# Substitutions in a minibinder against a Chloroflexus glyoxalase-family protein

The target was a glyoxalase/bleomycin resistance protein/dioxygenase from Chloroflexus, possibly a single domain of it. Its binding site comprised largely hydrophobic strand residues and neighbouring loops.

Target sequence: MDEHPYAAAITFIPVTDLQASARCYADALGLPLVLDQGGIHIYRVARGGYLGLCQRTEPAIADDRLILTIVSSEVDAIYERLVAAGIATDGPPRENPRYRIYHFFARDPDGYRLEVQRFLHPFDEG

Starting 64-residue minibinder: QKEKIVYVDLPMEPDKKPSDWDRAKAGLALLLATGDENAIVKQVGMEPNDDGTVTVAYKVTTSN

All structures and binding outcomes described here were computed, and none came from an assay.

In the starting model, binder helix 1 lay against target Ile10, Phe12, Val34, Gln37 and Ile40. Binder strand 2 paired with the backbone of target Val34 and Asp36, and a binder loop reached target Arg44 and Arg47. Each substitution was made in the working design, the best binder up to that step.

## 1. I40S

Binder Ile40, in strand 2, rested against target Val34. With I40S, the predicted hold of the binder on the target tightened, and the substitution was carried forward. Serine kept the Val34 contact, so a large hydrophobic side chain appeared unnecessary here, although the contacts did not explain the gain.

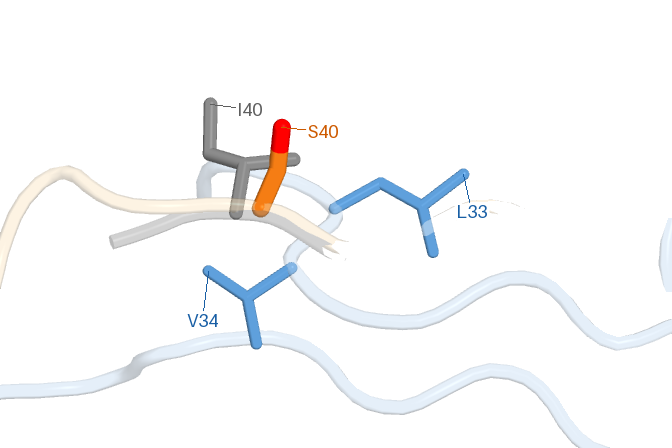
I40S beside target Leu33 and Val34, with the old side chain gray, the new one orange and target residues blue. Dashes in these pictures mark polar contacts in a single prediction; some don't hold up in repeat predictions, and the text doesn't count them.

## 2. V41F

V41F replaced the strand 2 valine whose backbone hydrogen-bonded to target Val34 and Asp36. Predicted binding worsened sharply, and valine was retained. No reliable bound arrangement emerged. The phenyl ring may have been too bulky to let the strands pair.

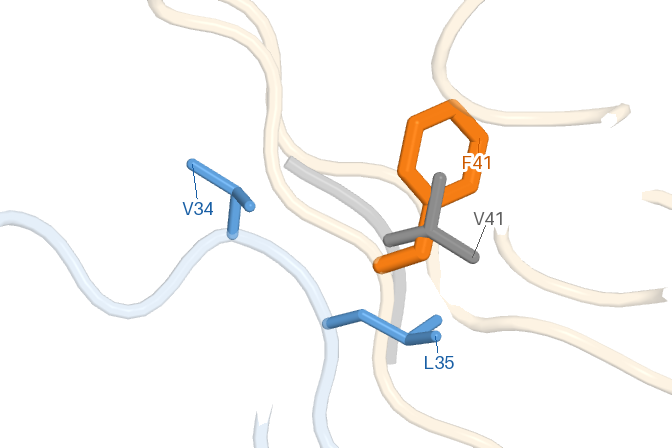
V41F beside target Val34 and Leu35.

## 3. A24K

A24K lengthened a helix 1 residue that nestled against target Gln37 and Ile40. Relative to the working design, predicted binding deteriorated greatly, and alanine stayed. The binder could not be placed with confidence, plausibly because a long, charged side chain did not fit beneath the helix.

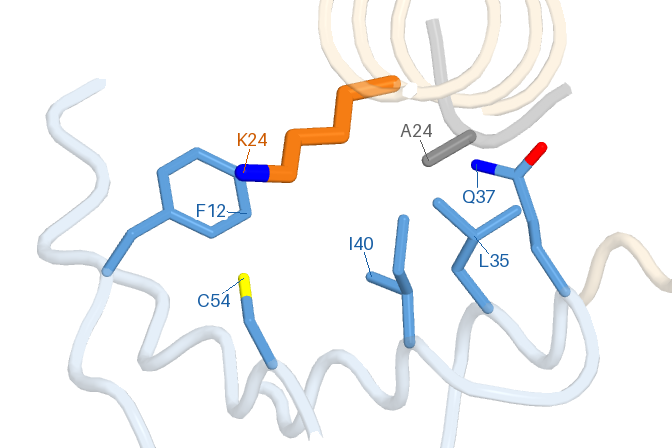
A24K among target Phe12, Leu35, Gln37, Ile40 and Cys54.

## 4. D20Q

Binder Asp20, in helix 1, touched target Gly39 and Ile40. With D20Q, the modelled hold loosened, and the substitution was dropped. Glutamine touched the same residues, leaving the loss unexplained by contacts. Aspartate often stabilizes the first turn of a helix and may have done so here.

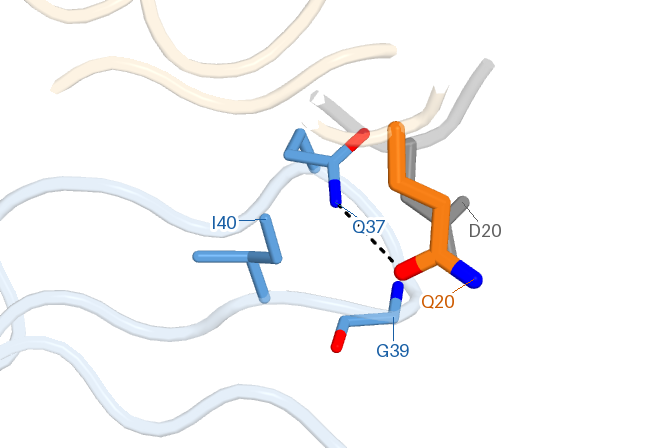
D20Q near target Gln37, Gly39 and Ile40.

## 5. A24Y

A24Y put an aromatic ring where binder Ala24 met target Gln37 and Ile40. Computed binding became much worse, so alanine was kept. The complex had no dependable structure. Because tyrosine is uncharged, size seemed the likely problem it shared with lysine.

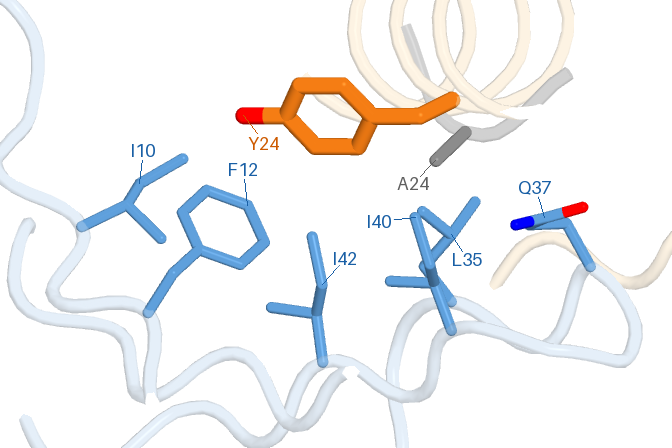
A24Y among target Ile10, Phe12, Leu35, Gln37, Ile40 and Ile42.

## 6. V41Y

V41Y altered the binder valine paired with target Val34 and Asp36. Against the working design, predicted binding deteriorated, and the variant was set aside. Its position on the target was uncertain. Like phenylalanine, tyrosine probably crowded the paired strands.

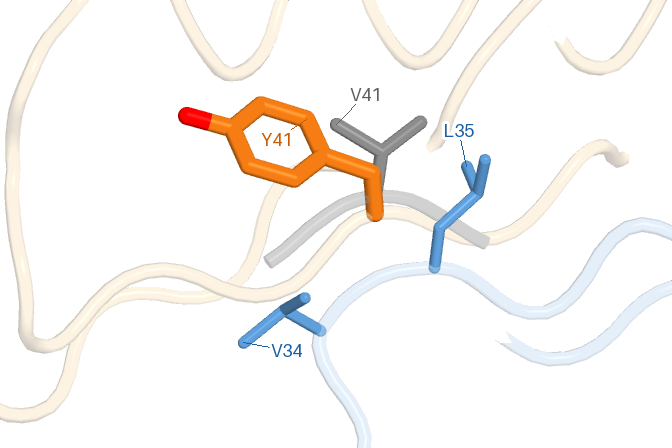
V41Y beside target Val34 and Leu35.

## 7. G27Q

Binder Gly27, in helix 1, only grazed target Leu35. With G27Q, the predicted hold loosened greatly, and glycine remained. No trustworthy binding mode was obtained. Having no side chain may have been what let glycine bring the helix close to the target strand.

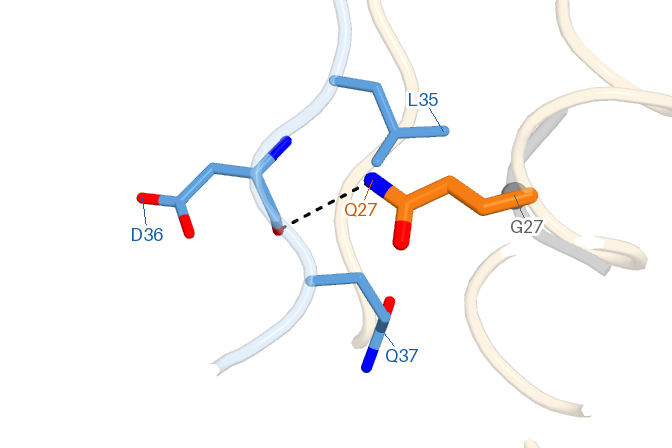
G27Q near target Leu35, Asp36 and Gln37.

## 8. D20G

D20G removed the binder side chain lying against target Gly39 and Ile40. Modelled binding worsened, and aspartate was retained. The glycine backbone hydrogen-bonded to target Gln37, while binder Trp21 reached target Cys54 and binder Leu32 reached target Tyr50. These additions did not account for the decline, which could have reflected a more flexible helix start.

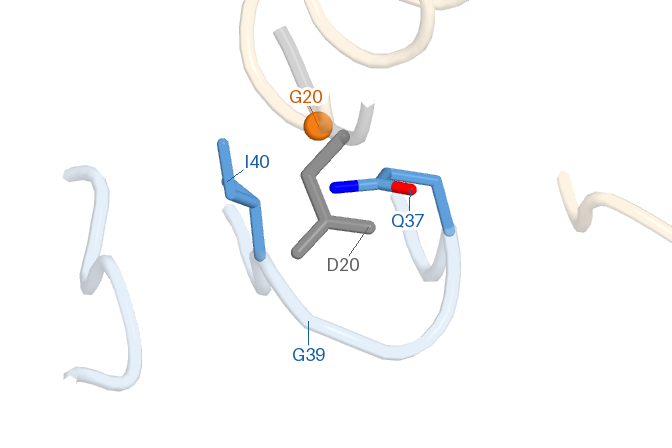
D20G near target Gln37, Gly39 and Ile40.

## 9. Q43A

Q43A shortened the strand 2 glutamine that paired with the backbone of target Asp36 and leaned on target Gln37. Compared with the working design, predicted binding deteriorated, and glutamine stayed. The model offered no secure placement. Alanine can form the same backbone bond, which suggested that the glutamine side chain itself contributed.

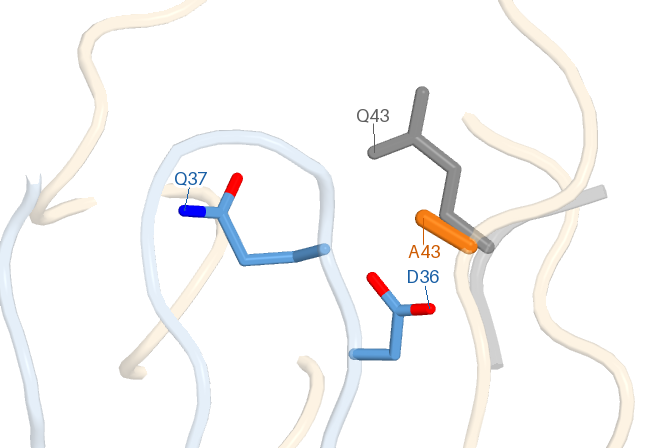
Q43A beside target Asp36 and Gln37.

## 10. P18A

Binder Pro18, in the loop before helix 1, had no persistent contact with the target. With P18A, the computed hold tightened, and this variant became the working design. Alanine also lacked a lasting contact, but binder Leu32 gained one with target Tyr50 and binder Ala24 lost its own with target Gln37. Relaxing the proline backbone perhaps let the helix settle differently.

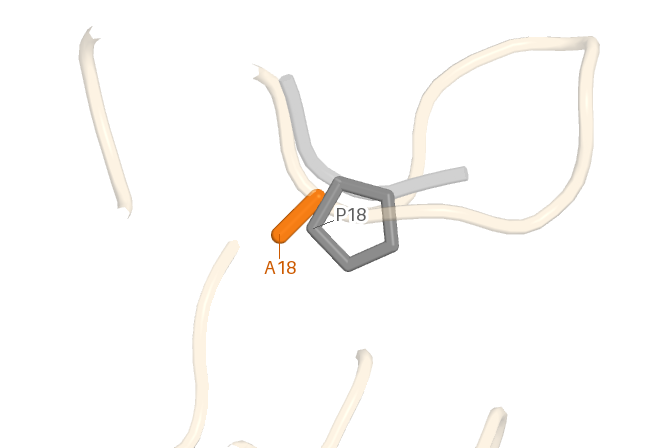
P18A, with no target residue near enough to be drawn.

## 11. K42I

K42I replaced the strand 2 lysine that formed a salt bridge with target Asp36. Predicted binding held about level, and the working design kept lysine. Isoleucine merely brushed Asp36. Either the salt bridge was worth little, or the preference of isoleucine for strands offset its loss.

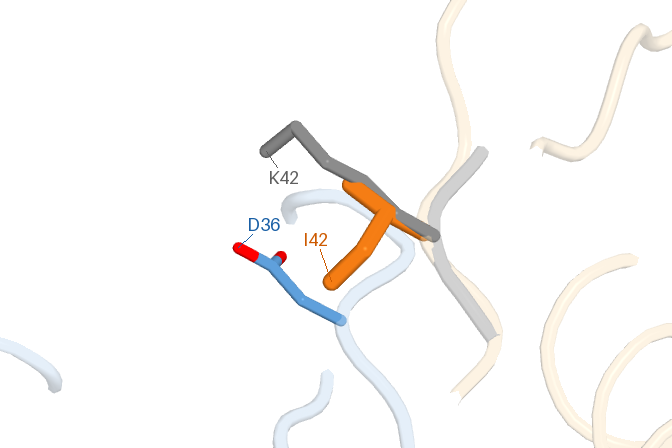
K42I beside target Asp36.

## 12. L28R

L28R introduced a charge where binder Leu28, in helix 1, contacted target Ile10. Relative to the working design, expected binding deteriorated severely, and leucine was kept. No confident complex resulted, probably because burying arginine against this hydrophobic surface was costly.

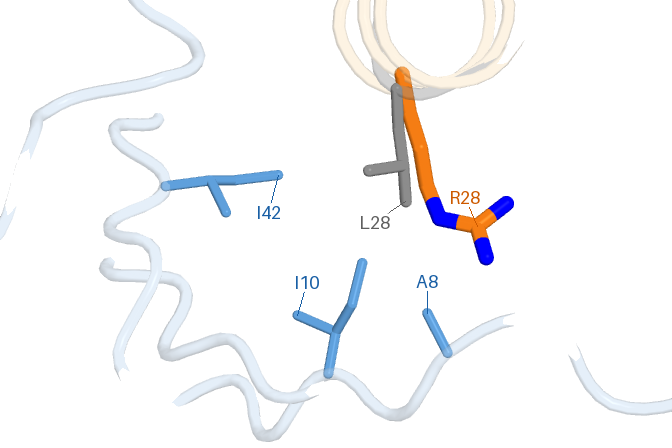
L28R near target Ala8, Ile10 and Ile42.

## 13. V41Y in the Ala18 background

Binder Val41 now touched target Leu35 as well as pairing with target Val34 and Asp36. With V41Y, the predicted hold loosened greatly, and valine again stayed. The bound geometry was once more unresolved, suggesting that the altered loop had made no room for a ring here.

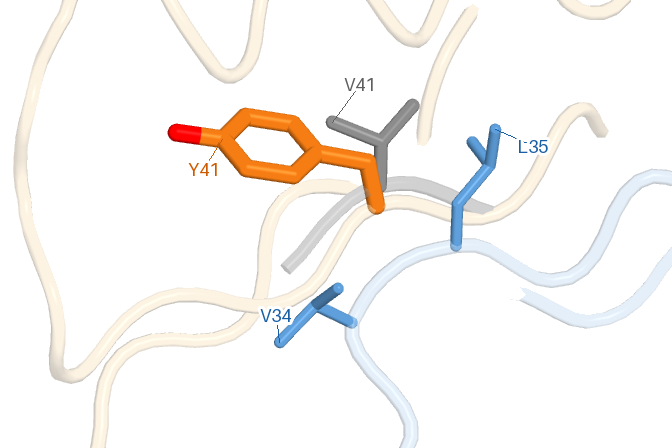
V41Y next to target Val34 and Leu35.

## 14. Q43D

Q43D made the binder residue adjoining target Asp36 and Gln37 shorter and acidic. Computed binding worsened sharply, and the substitution was discarded. Aspartate preserved the backbone bond and the Gln37 contact. Elsewhere, binder Asp20 lost its hydrogen bond to target Gln37 and its contact with target Ile40, and binder Val41 parted from target Leu35. Repulsion from target Asp36 may have shifted the binder.

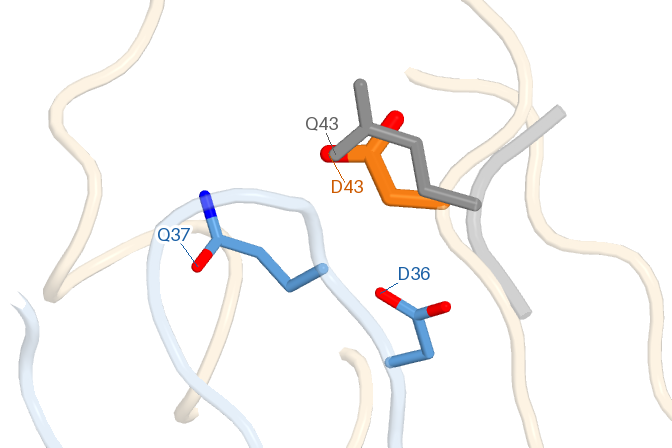
Q43D beside target Asp36 and Gln37.

## 15. V41R

V41R placed arginine at the binder position lying along target Val34, Leu35 and Asp36. Against the working design, predicted binding deteriorated greatly, and valine remained. The binder had no well-defined position. Like both aromatic replacements, arginine is larger than valine and lacks its strand-favoring β-branch, and either difference could have mattered.

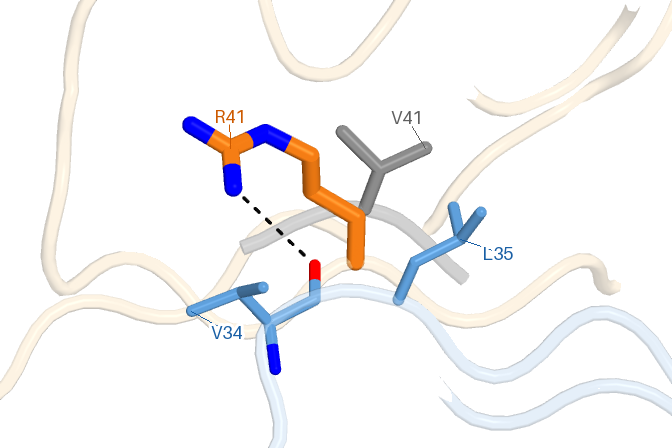
V41R beside target Val34 and Leu35.

## 16. L32F

Binder Leu32, in helix 1, rested on target Tyr50. With L32F, the modelled hold tightened greatly, and the substitution was carried forward. Phenylalanine touched both Tyr50 and Ala8 of the target, while binder Leu28 gained contact with target Ile42. The broad ring probably filled spare space and extended the hydrophobic interface.

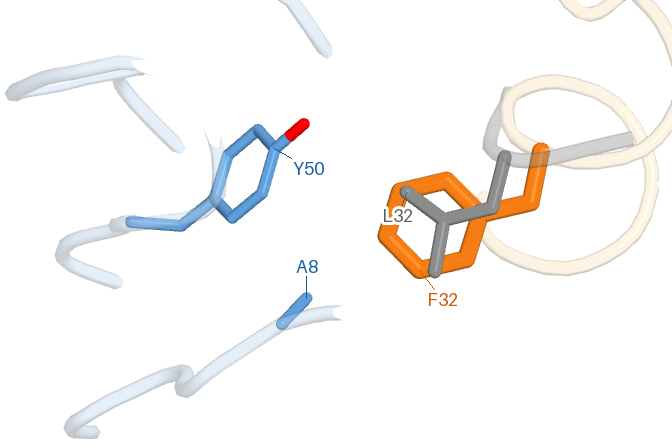
L32F near target Ala8 and Tyr50.

## 17. A24E

A24E put an acidic side chain where binder Ala24 touched target Ile40. Predicted binding became much worse, and alanine was retained. Glutamate contacted target Phe12 and Ile40, and binder Lys42 gained packing against target Asp36. However, binder Trp21 lost target Phe12, and binder Asp20 lost target Gln37 and Ile40. The extra bulk likely displaced the start of the helix, consistent with the lysine and tyrosine results.

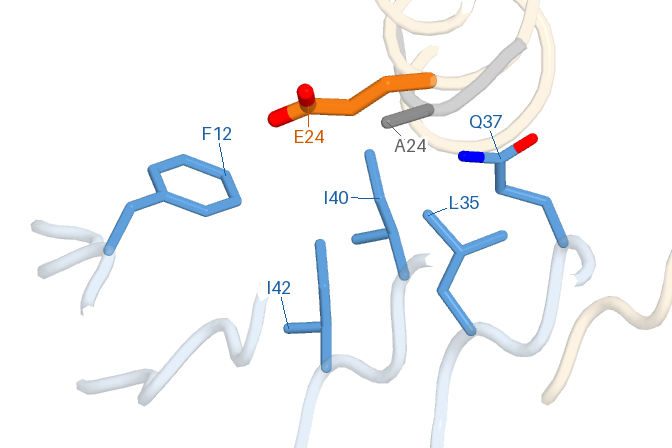
A24E among target Phe12, Leu35, Gln37, Ile40 and Ile42.

## The final design and the target's preferences

The best design combined I40S, P18A and L32F. It was predicted to bind far better than the starting design, with a confidently modelled interface.

Final sequence: QKEKIVYVDLPMEPDKKASDWDRAKAGLALLFATGDENASVKQVGMEPNDDGTVTVAYKVTTSN

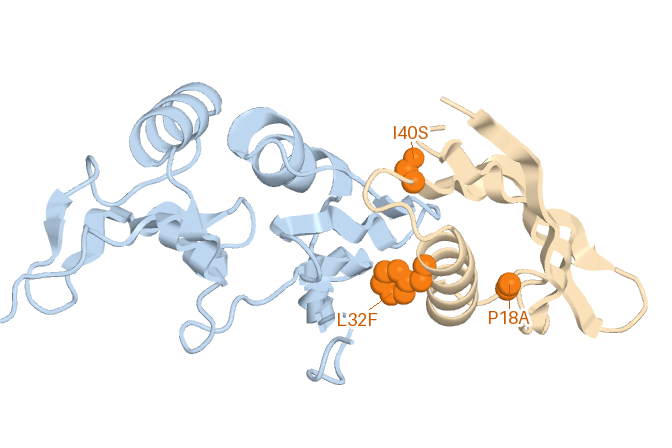
The final complex, with the target pale blue, the binder pale orange and the side chains changed by I40S, P18A and L32F as orange spheres.

The predictions favored a binder helix with hydrophobic side chains facing the target: Trp21 on target Phe12, Leu28 on target Ile10, Leu35 and Ile42, and aromatic Phe32 on target Ala8 and Tyr50. Between these, they favored very small residues at binder positions 24 and 27. Near the helix start, aspartate was preferred to glutamine or glycine at 20, and alanine to proline at 18.

In the binder strand, they favored compact Val41 and neutral Gln43 for backbone pairing along target Val34 to Asp36. Serine outperformed isoleucine at binder position 40, while 42 accepted lysine or isoleucine. Binder Glu37 engaged target Arg44 and Arg47 but was never varied. The predictions argued against bulk at binder positions 24, 27 and 41, a positive charge at 28, and a shortened or acidic side chain at 43.